An arginine on a target helix, its positive charge set among leucine, alanine and histidine neighbours, is the landmark of this binding site. The target is a Nif11-like leader peptide family natural product from an unclassified Synechococcus, possibly just one domain of it, and the binder is a 120-residue nanobody.

Target sequence: MQAVPSAPGLMAPERTVHTSLDDLHALQRLASHDPVFAQALKNTGSTHAAASLAARHGLHVSAESLWRNRGRHGLPTWRG

Starting nanobody: QVQLQESGGGLVQAGGSLRLSCAASGSDLSINFMDWDRQAPGKQRELVATISSDGTTKYADSVKGRFTISRDNAKNTVYLQMNSLKPEDTAVYYCNAGIRVGGQYLLFYWGQGTQVTVSS

Here is the predicted structure of the unmutated complex.
């Protein structure tokens, strides 16, 4: 059954191999293959806005992680 | 909706070969890119091989010449042929993909992983 209701208590513990770094990697991979997404990411004015954009694409990347990796691997250089 | 299923992992002696498969299931999907990553216990996850929509491939230095990634678009499946396996190739291997469903956004999907163990 794919249509599972929002029942967090039934979810297995988070997978040990899926970290915020994994989501950052996924974000970078999407940006390298989707020019529209890449442009949207470049147009964000802050790491908070970039984190919100990532969340709309199912990726849970913190603003802190984005800041630490700014200007690397195709990520924007948000002004701090 | 979209699920990635890895298969083909197992135990193999050094020098041996394994072929991993990653099948994407779901209706009206279009795979843009697919990656194979691996993670050994206590180590960081590393990209092993990737294949793009235009067929372009890239490999980690540690596996080039030994591993070959390929795709079968008709089956929505990507393969990793692993030859000349070494004990240091021991890891959980994950397939990950950028997939577009029904012309929507390109979204990232993670596989669950398959164990590869290479004995000396």
């Amino acid at each position: 059954m794919q249509a599972v209701p929002s029942a967090p208590g039934l979810m297995a513990p988070e997978r040990t191999v899926h970290t915020s770094l994994d989501d950052l990697h996924a974000l970078q991979r999407l940006a390298s293959h989707d020019p529209v997404f890449a442009q949207a990411l470049k147009n964000t004015g802050s790491t908070h806005a970039a984190a919100s954009l990532a969340a709309r694409h199912g990726l849970h990347v913190s603003a802190e992680s984005l800041w630490r990796n700014r200007g690397r691997h195709g990520l924007p250089t948000w002004r701090g | 909706q979209v699920q990635l299923q890895e298969s083909g992992g197992g135990l193999v002696q050094a020098g041996g070969s394994l072929r991993l498969s990653c099948a994407a299931s779901g209706s009206d999907l279009s795979i843009n890119f697919m990656d194979w990553d691996r993670q050994a216990p206590g180590k960081q996850r590393e990209l092993v091989a990737t294949i793009s929509s235009d067929g372009t491939t890239k490999y980690a230095d540690s596996v080039k010449g030994r591993f070959t990634i390929s795709r079968d678009n008709a089956k929505n499946t990507v393969y990793l042929q692993m030859n000349s396996l070494k004990p240091e190739d021991t890891a959980v291997y994950y397939c990950n993909a950028g997939i577009r469903v029904g012309g929507q956004y390109l979204l990232f999907y993670w596989g669950q992983g398959t164990q590869v163990t290479v004995s000396s």

All structures and binding effects here are computed, and it would take experiments to confirm them. Numbering runs sequentially along each chain rather than following an antibody scheme.

At the start, the target's Arg29 forms a salt bridge with the nanobody's Asp35 and a hydrogen bond with its Thr50, while CDR1, CDR3 and the framework cover the surrounding surface. Each candidate adds mutations to the parent sequence, meaning the best design so far, and is compared with it.

Q: What does S52Q do in CDR2?

A: The predicted effect is negative. The binder's Ser52 only grazes the target's His33, and with the longer glutamine no reliable binding pose emerges. So faint an original contact does little to explain the loss.

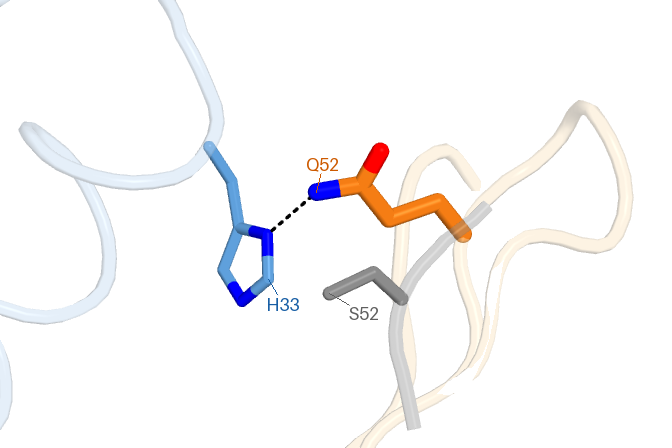
S52Q beside the target's His33, with the old side chain gray, the new one orange and target residues blue. These views use one predicted model apiece and draw its polar contacts as dashes; the text goes by what most predictions agree on, which may be fewer bonds.

Q: How does F33L in CDR1 fare together with L106F in CDR3?

A: The pair is predicted to be very damaging. The binder's Phe33 lies against the target's Arg29, Leu30 and His33, and its Leu106 against Leu30, His33 and Asp34. Exchanging ring and branched chain leaves no dependable pose, and either mutation could be responsible.

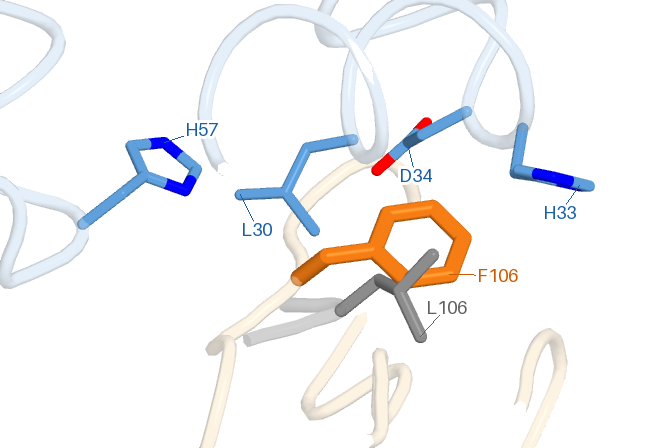
L106F laid onto the parent's pose, with target Leu30, His33, Asp34 and His57.

Q: What about F33S with Y105V?

A: This candidate comes out far behind in the prediction. It removes the binder's ring at 33 and the CDR3 tyrosine that rests on the target's His57. The complex can no longer be modelled with confidence, perhaps because the smaller side chains cover too little surface.

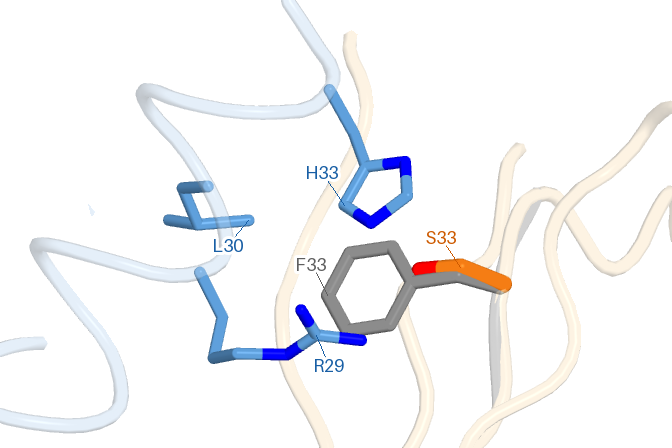
F33S laid onto the parent's pose, near target Arg29, Leu30 and His33.

Q: What follows from F108L in CDR3?

A: Predicted affinity is lower. The binder's Phe108 covers the target's Ala26, Arg29 and Leu30, whereas the leucine version finds no convincing pose. Both residues are hydrophobic, so the ring's size or flatness may be what matters.

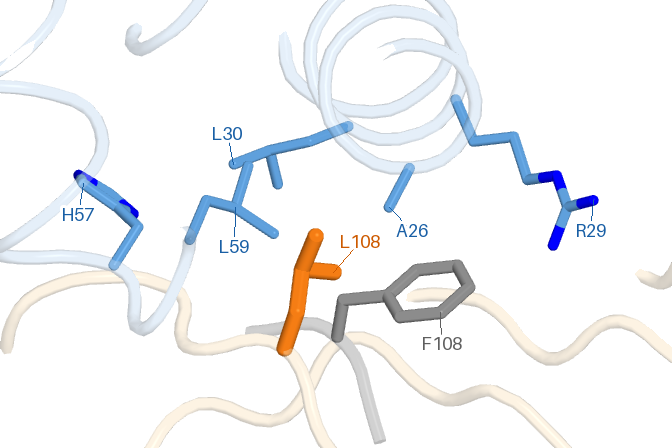
F108L among target Ala26, Arg29, Leu30, His57 and Leu59.

Q: And F33L combined with D35T, both in CDR1?

A: The modelled interface deteriorates sharply. The binder gives up both a ring that lies on the target's Arg29 and an aspartate that pairs with its charge. Neutral threonine cannot form that salt bridge, though the resulting uncertain pose cannot be pinned on one mutation.

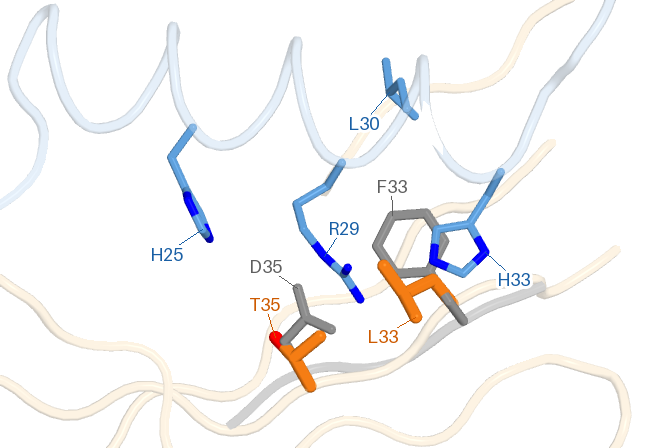
F33L and D35T laid onto the parent's pose, with target His25, Arg29, Leu30 and His33.

Q: What happens with L106S?

A: The predicted effect is strongly positive. The binder's leucine touches the target's Leu30, His33 and Asp34, while serine concentrates on Asp34, hydrogen bonding through both side chain and backbone. A small hydroxyl donor probably suits this acidic loop residue better than a hydrocarbon does.

The pose also shifts. The binder's Asn32 now rests on the target's His33 and hydrogen bonds to its backbone, and the binder's Asp37 gains a salt bridge to Arg29, although Thr50 loses its hydrogen bond there. L106S joins the parent sequence.

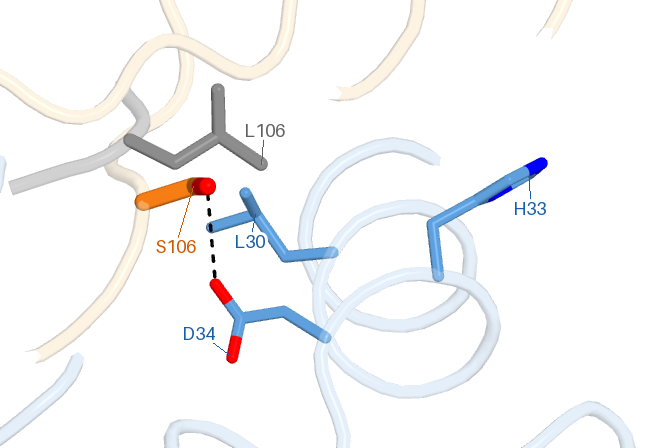
L106S with target Leu30, His33 and Asp34.

Q: How does CDR1 respond to N32T with F33I?

A: Predicted affinity is much lower. The binder's Asn32 and Phe33 both contact the target's His33, and their replacements yield no trustworthy pose. Threonine may be too short to reach the backbone as asparagine does, but the ring is lost at the same time.

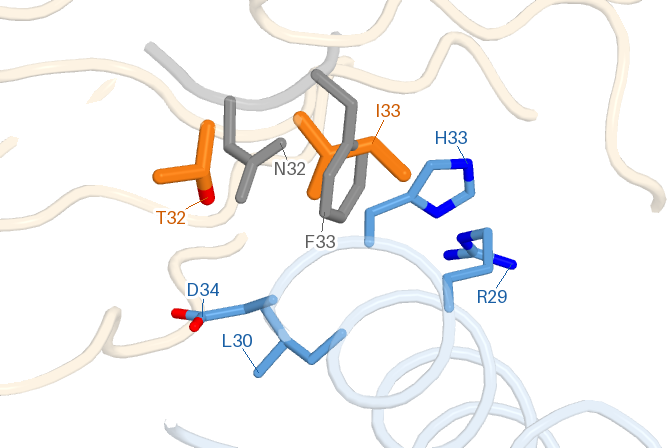
N32T and F33I near target Arg29, Leu30, His33 and Asp34.

Q: What is the effect of Q104R in CDR3?

A: It is predicted to be highly damaging. The binder's Gln104 just brushes the target's Val36, and arginine leaves the pose unresolved. A long, charged side chain might sit poorly beside valine, but the contacts offer no firm explanation.

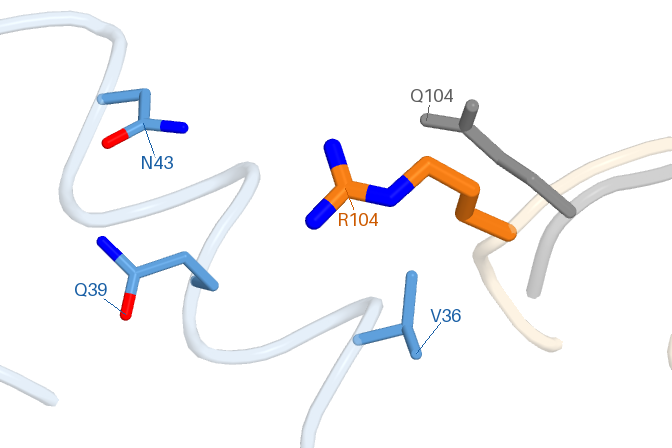
Q104R laid onto the parent's pose, with target Val36, Gln39 and Asn43.

Q: What about Q104P together with F108Y?

A: This pair comes out ahead in the prediction. The binder's Pro104 skims the target's Val36 as glutamine did, and Tyr108 covers Ala26 and Leu30 as phenylalanine did, while framework Trp110 loses contact with the target's Asp23. These contacts do not explain the gain. Proline may stiffen CDR3 and tyrosine preserves the ring, but neither can be credited alone. Both enter the parent sequence.

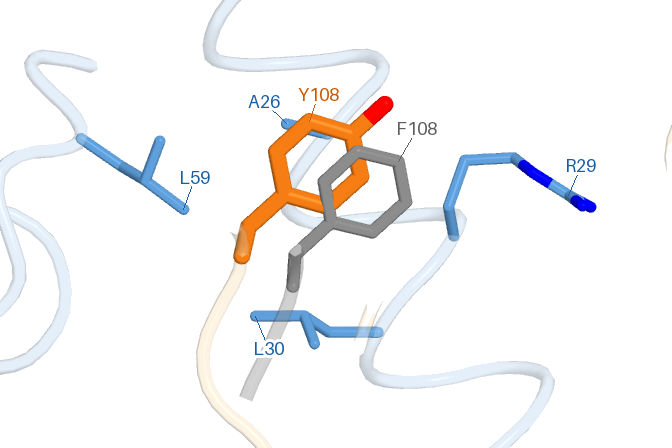
F108Y with target Ala26, Arg29, Leu30 and Leu59.

Q: What does F33I do by itself?

A: The predicted effect is strongly negative. With isoleucine replacing the binder's ring across the target's Arg29, Leu30 and His33, no credible pose remains. This single mutation suggests that hydrophobicity is not enough here, since a flat aromatic face can lie against arginine and histidine in a way a branched chain cannot.

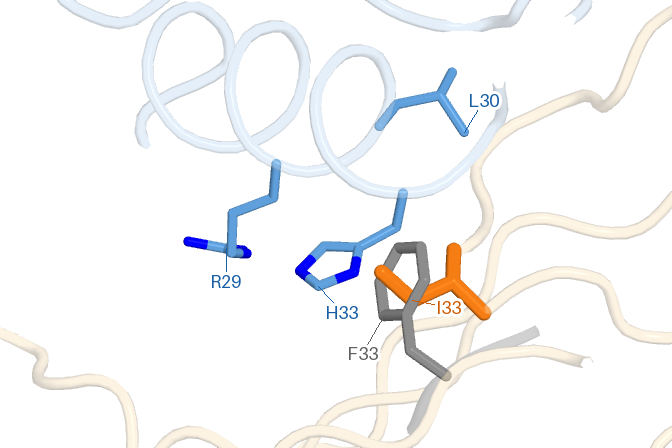
F33I facing target Arg29, Leu30 and His33.

Q: How do S52I and Y108I fare together?

A: Predicted affinity drops a long way. The binder's Ile52 meets the target's His33 more fully than serine does, and Ile108 keeps Ala26 and Leu30 while adding Leu59. Elsewhere, however, the binder's Tyr105 leaves the target's Ala40 and its Trp110 leaves Leu59. The result echoes S52Q and F108L, so both mutations may contribute.

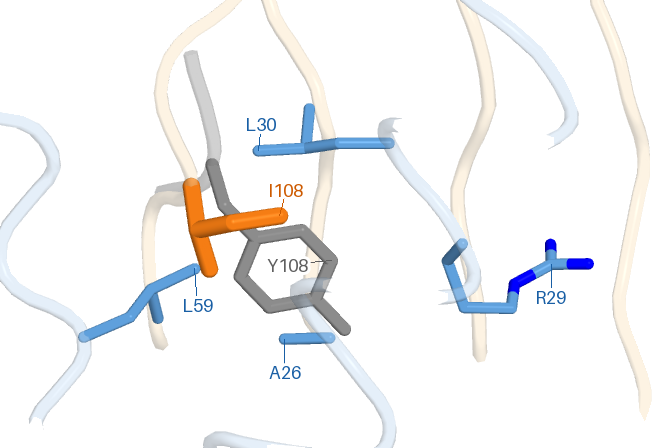
Y108I with target Ala26, Arg29, Leu30 and Leu59.

Q: What comes of T50E in CDR2?

A: The modelled interface deteriorates badly. In the current parent sequence, Thr50 touches the target's Arg29 and once again hydrogen bonds to it. Glutamate makes a salt bridge there and a hydrogen bond to His33, so the contacts alone do not account for the outcome. One possibility is that burying another acid near the binder's Asp35 costs more than those bonds return.

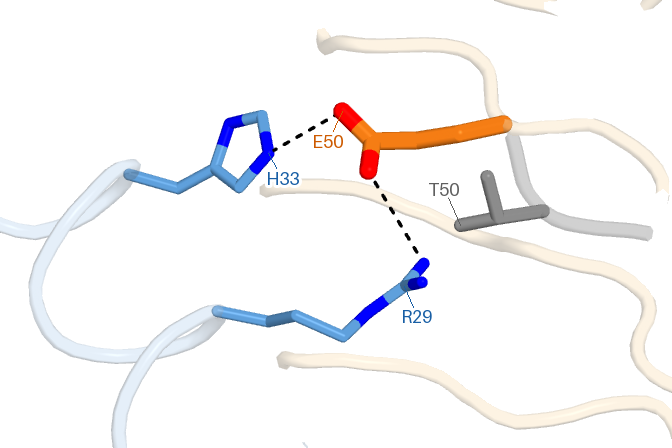
T50E with target Arg29 and His33.

Q: What happens when CDR3 takes G98Y?

A: The candidate falls far behind in the prediction. The binder's Gly98 hardly reaches the target's Leu30, whereas tyrosine presses against it and hydrogen bonds to His57. The pose shifts, creating hydrogen bonds to the target's Val17, His33 and His57. But the binder's Asn32 loses its hold on His33, and its Tyr105 leaves Val36. The added bulk seems to push the nanobody out of a better arrangement.

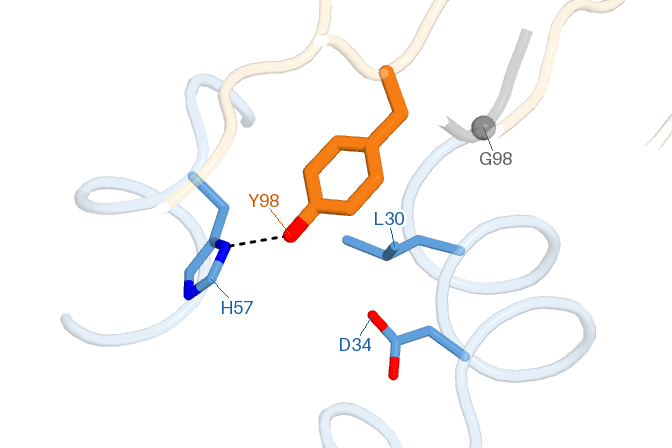
G98Y with target Leu30, Asp34 and His57.

Q: And N32L with F33L?

A: The pair is predicted to be severely damaging. The binder's Leu33 keeps the ring's three partners, but Leu32 moves to the target's Asp34 and the hydrogen bond to the His33 backbone disappears. In the shifted pose, the binder's Arg100 pairs with Asp34, among other new contacts, while its Tyr105 loses Phe37, Ala40 and a hydrogen bond to His57. Changes in CDR1 can apparently unsettle CDR3 too.

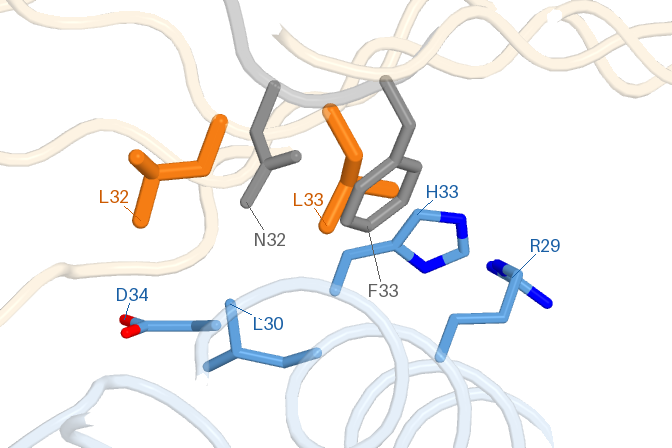
N32L and F33L with target Arg29, Leu30, His33 and Asp34.

Q: What do Y105Q and L107I do in CDR3?

A: Predicted affinity is lower. The binder's Tyr105 spans the target's Val36, Phe37, Ala40 and His57 and hydrogen bonds to that histidine. Glutamine keeps only the packing against His57, which Ile107 touches just as leucine does. The pose moves, gaining backbone hydrogen bonds at the target's Val17 and His57 but losing packing at Leu30, His33 and Asp34. The missing tyrosine is the likelier cause, though it is not tested alone.

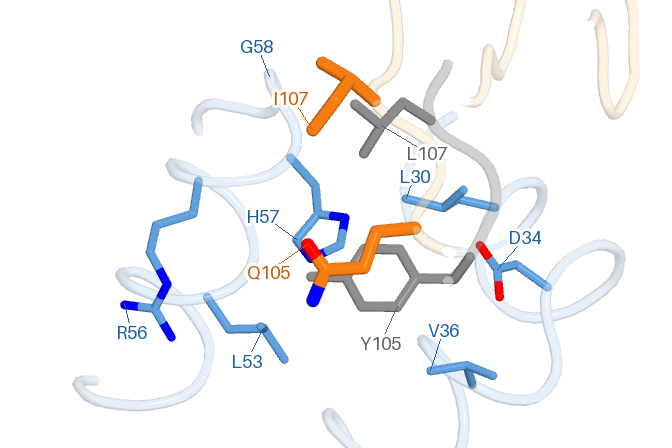
Y105Q and L107I with target Leu30, Asp34, Val36, Leu53, Arg56, His57 and Gly58.

Q: How does D35E fare with S106D?

A: The predicted effect is heavily negative, and no pose can be assigned reliably. Glutamate lengthens the binder's salt-bridge partner for the target's Arg29, while aspartate replaces the serine that bonds to the target's Asp34. Repulsion between the two aspartates is plausible, but the longer acid at 35 may also fit poorly.

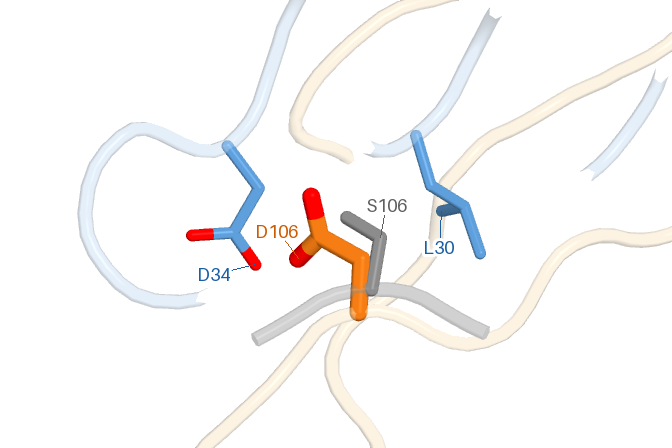
S106D near target Leu30 and Asp34.

The best design overall carries Q104P, L106S and F108Y. It comes out far ahead of the starting nanobody in the prediction, with a confidently modelled interface.

Final nanobody: QVQLQESGGGLVQAGGSLRLSCAASGSDLSINFMDWDRQAPGKQRELVATISSDGTTKYADSVKGRFTISRDNAKNTVYLQMNSLKPEDTAVYYCNAGIRVGGPYSLYYWGQGTQVTVSS

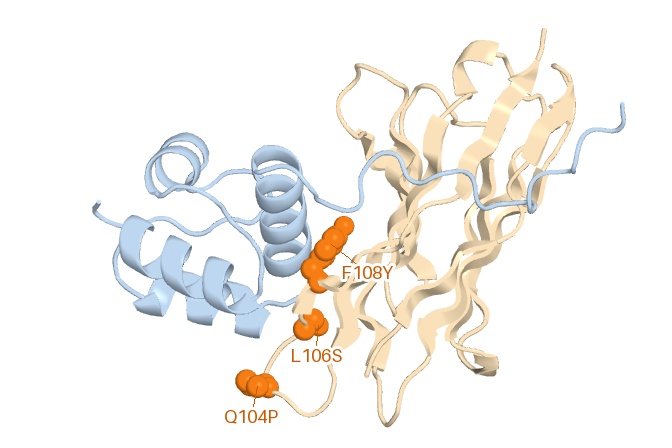
The final complex, with the target pale blue, the binder pale orange and side chains that differ from the start as orange spheres.

For this target, the predictions favor aromatic rings along the helices, with well-placed polar partners beside them. The binder's Phe33 covers the target's Arg29, Leu30 and His33, a ring at 108 covers Ala26 and Leu30, and Tyr105 reaches across Val36, Phe37, Ala40 and His57. The target's Arg29 is met by Asp35 and neutral Thr50, and its His33 backbone by Asn32. Its Asp34 is best served by a small hydrogen bond donor, serine at 106, the source of the largest predicted gain.

The framework contributes too, with Arg45 pairing with the target's Asp22 and Trp110 lying against His18, Asp22, Ala26 and Leu59. Proline at 104 is favored at least in combination with Tyr108. The predictions argue against trading the rings for aliphatic side chains, enlarging Ser52 or Gly98, placing arginine at 104, and adding an acid at 50 or, probably, 106. Extra contacts count for little in these models when they displace the ones already holding the pose.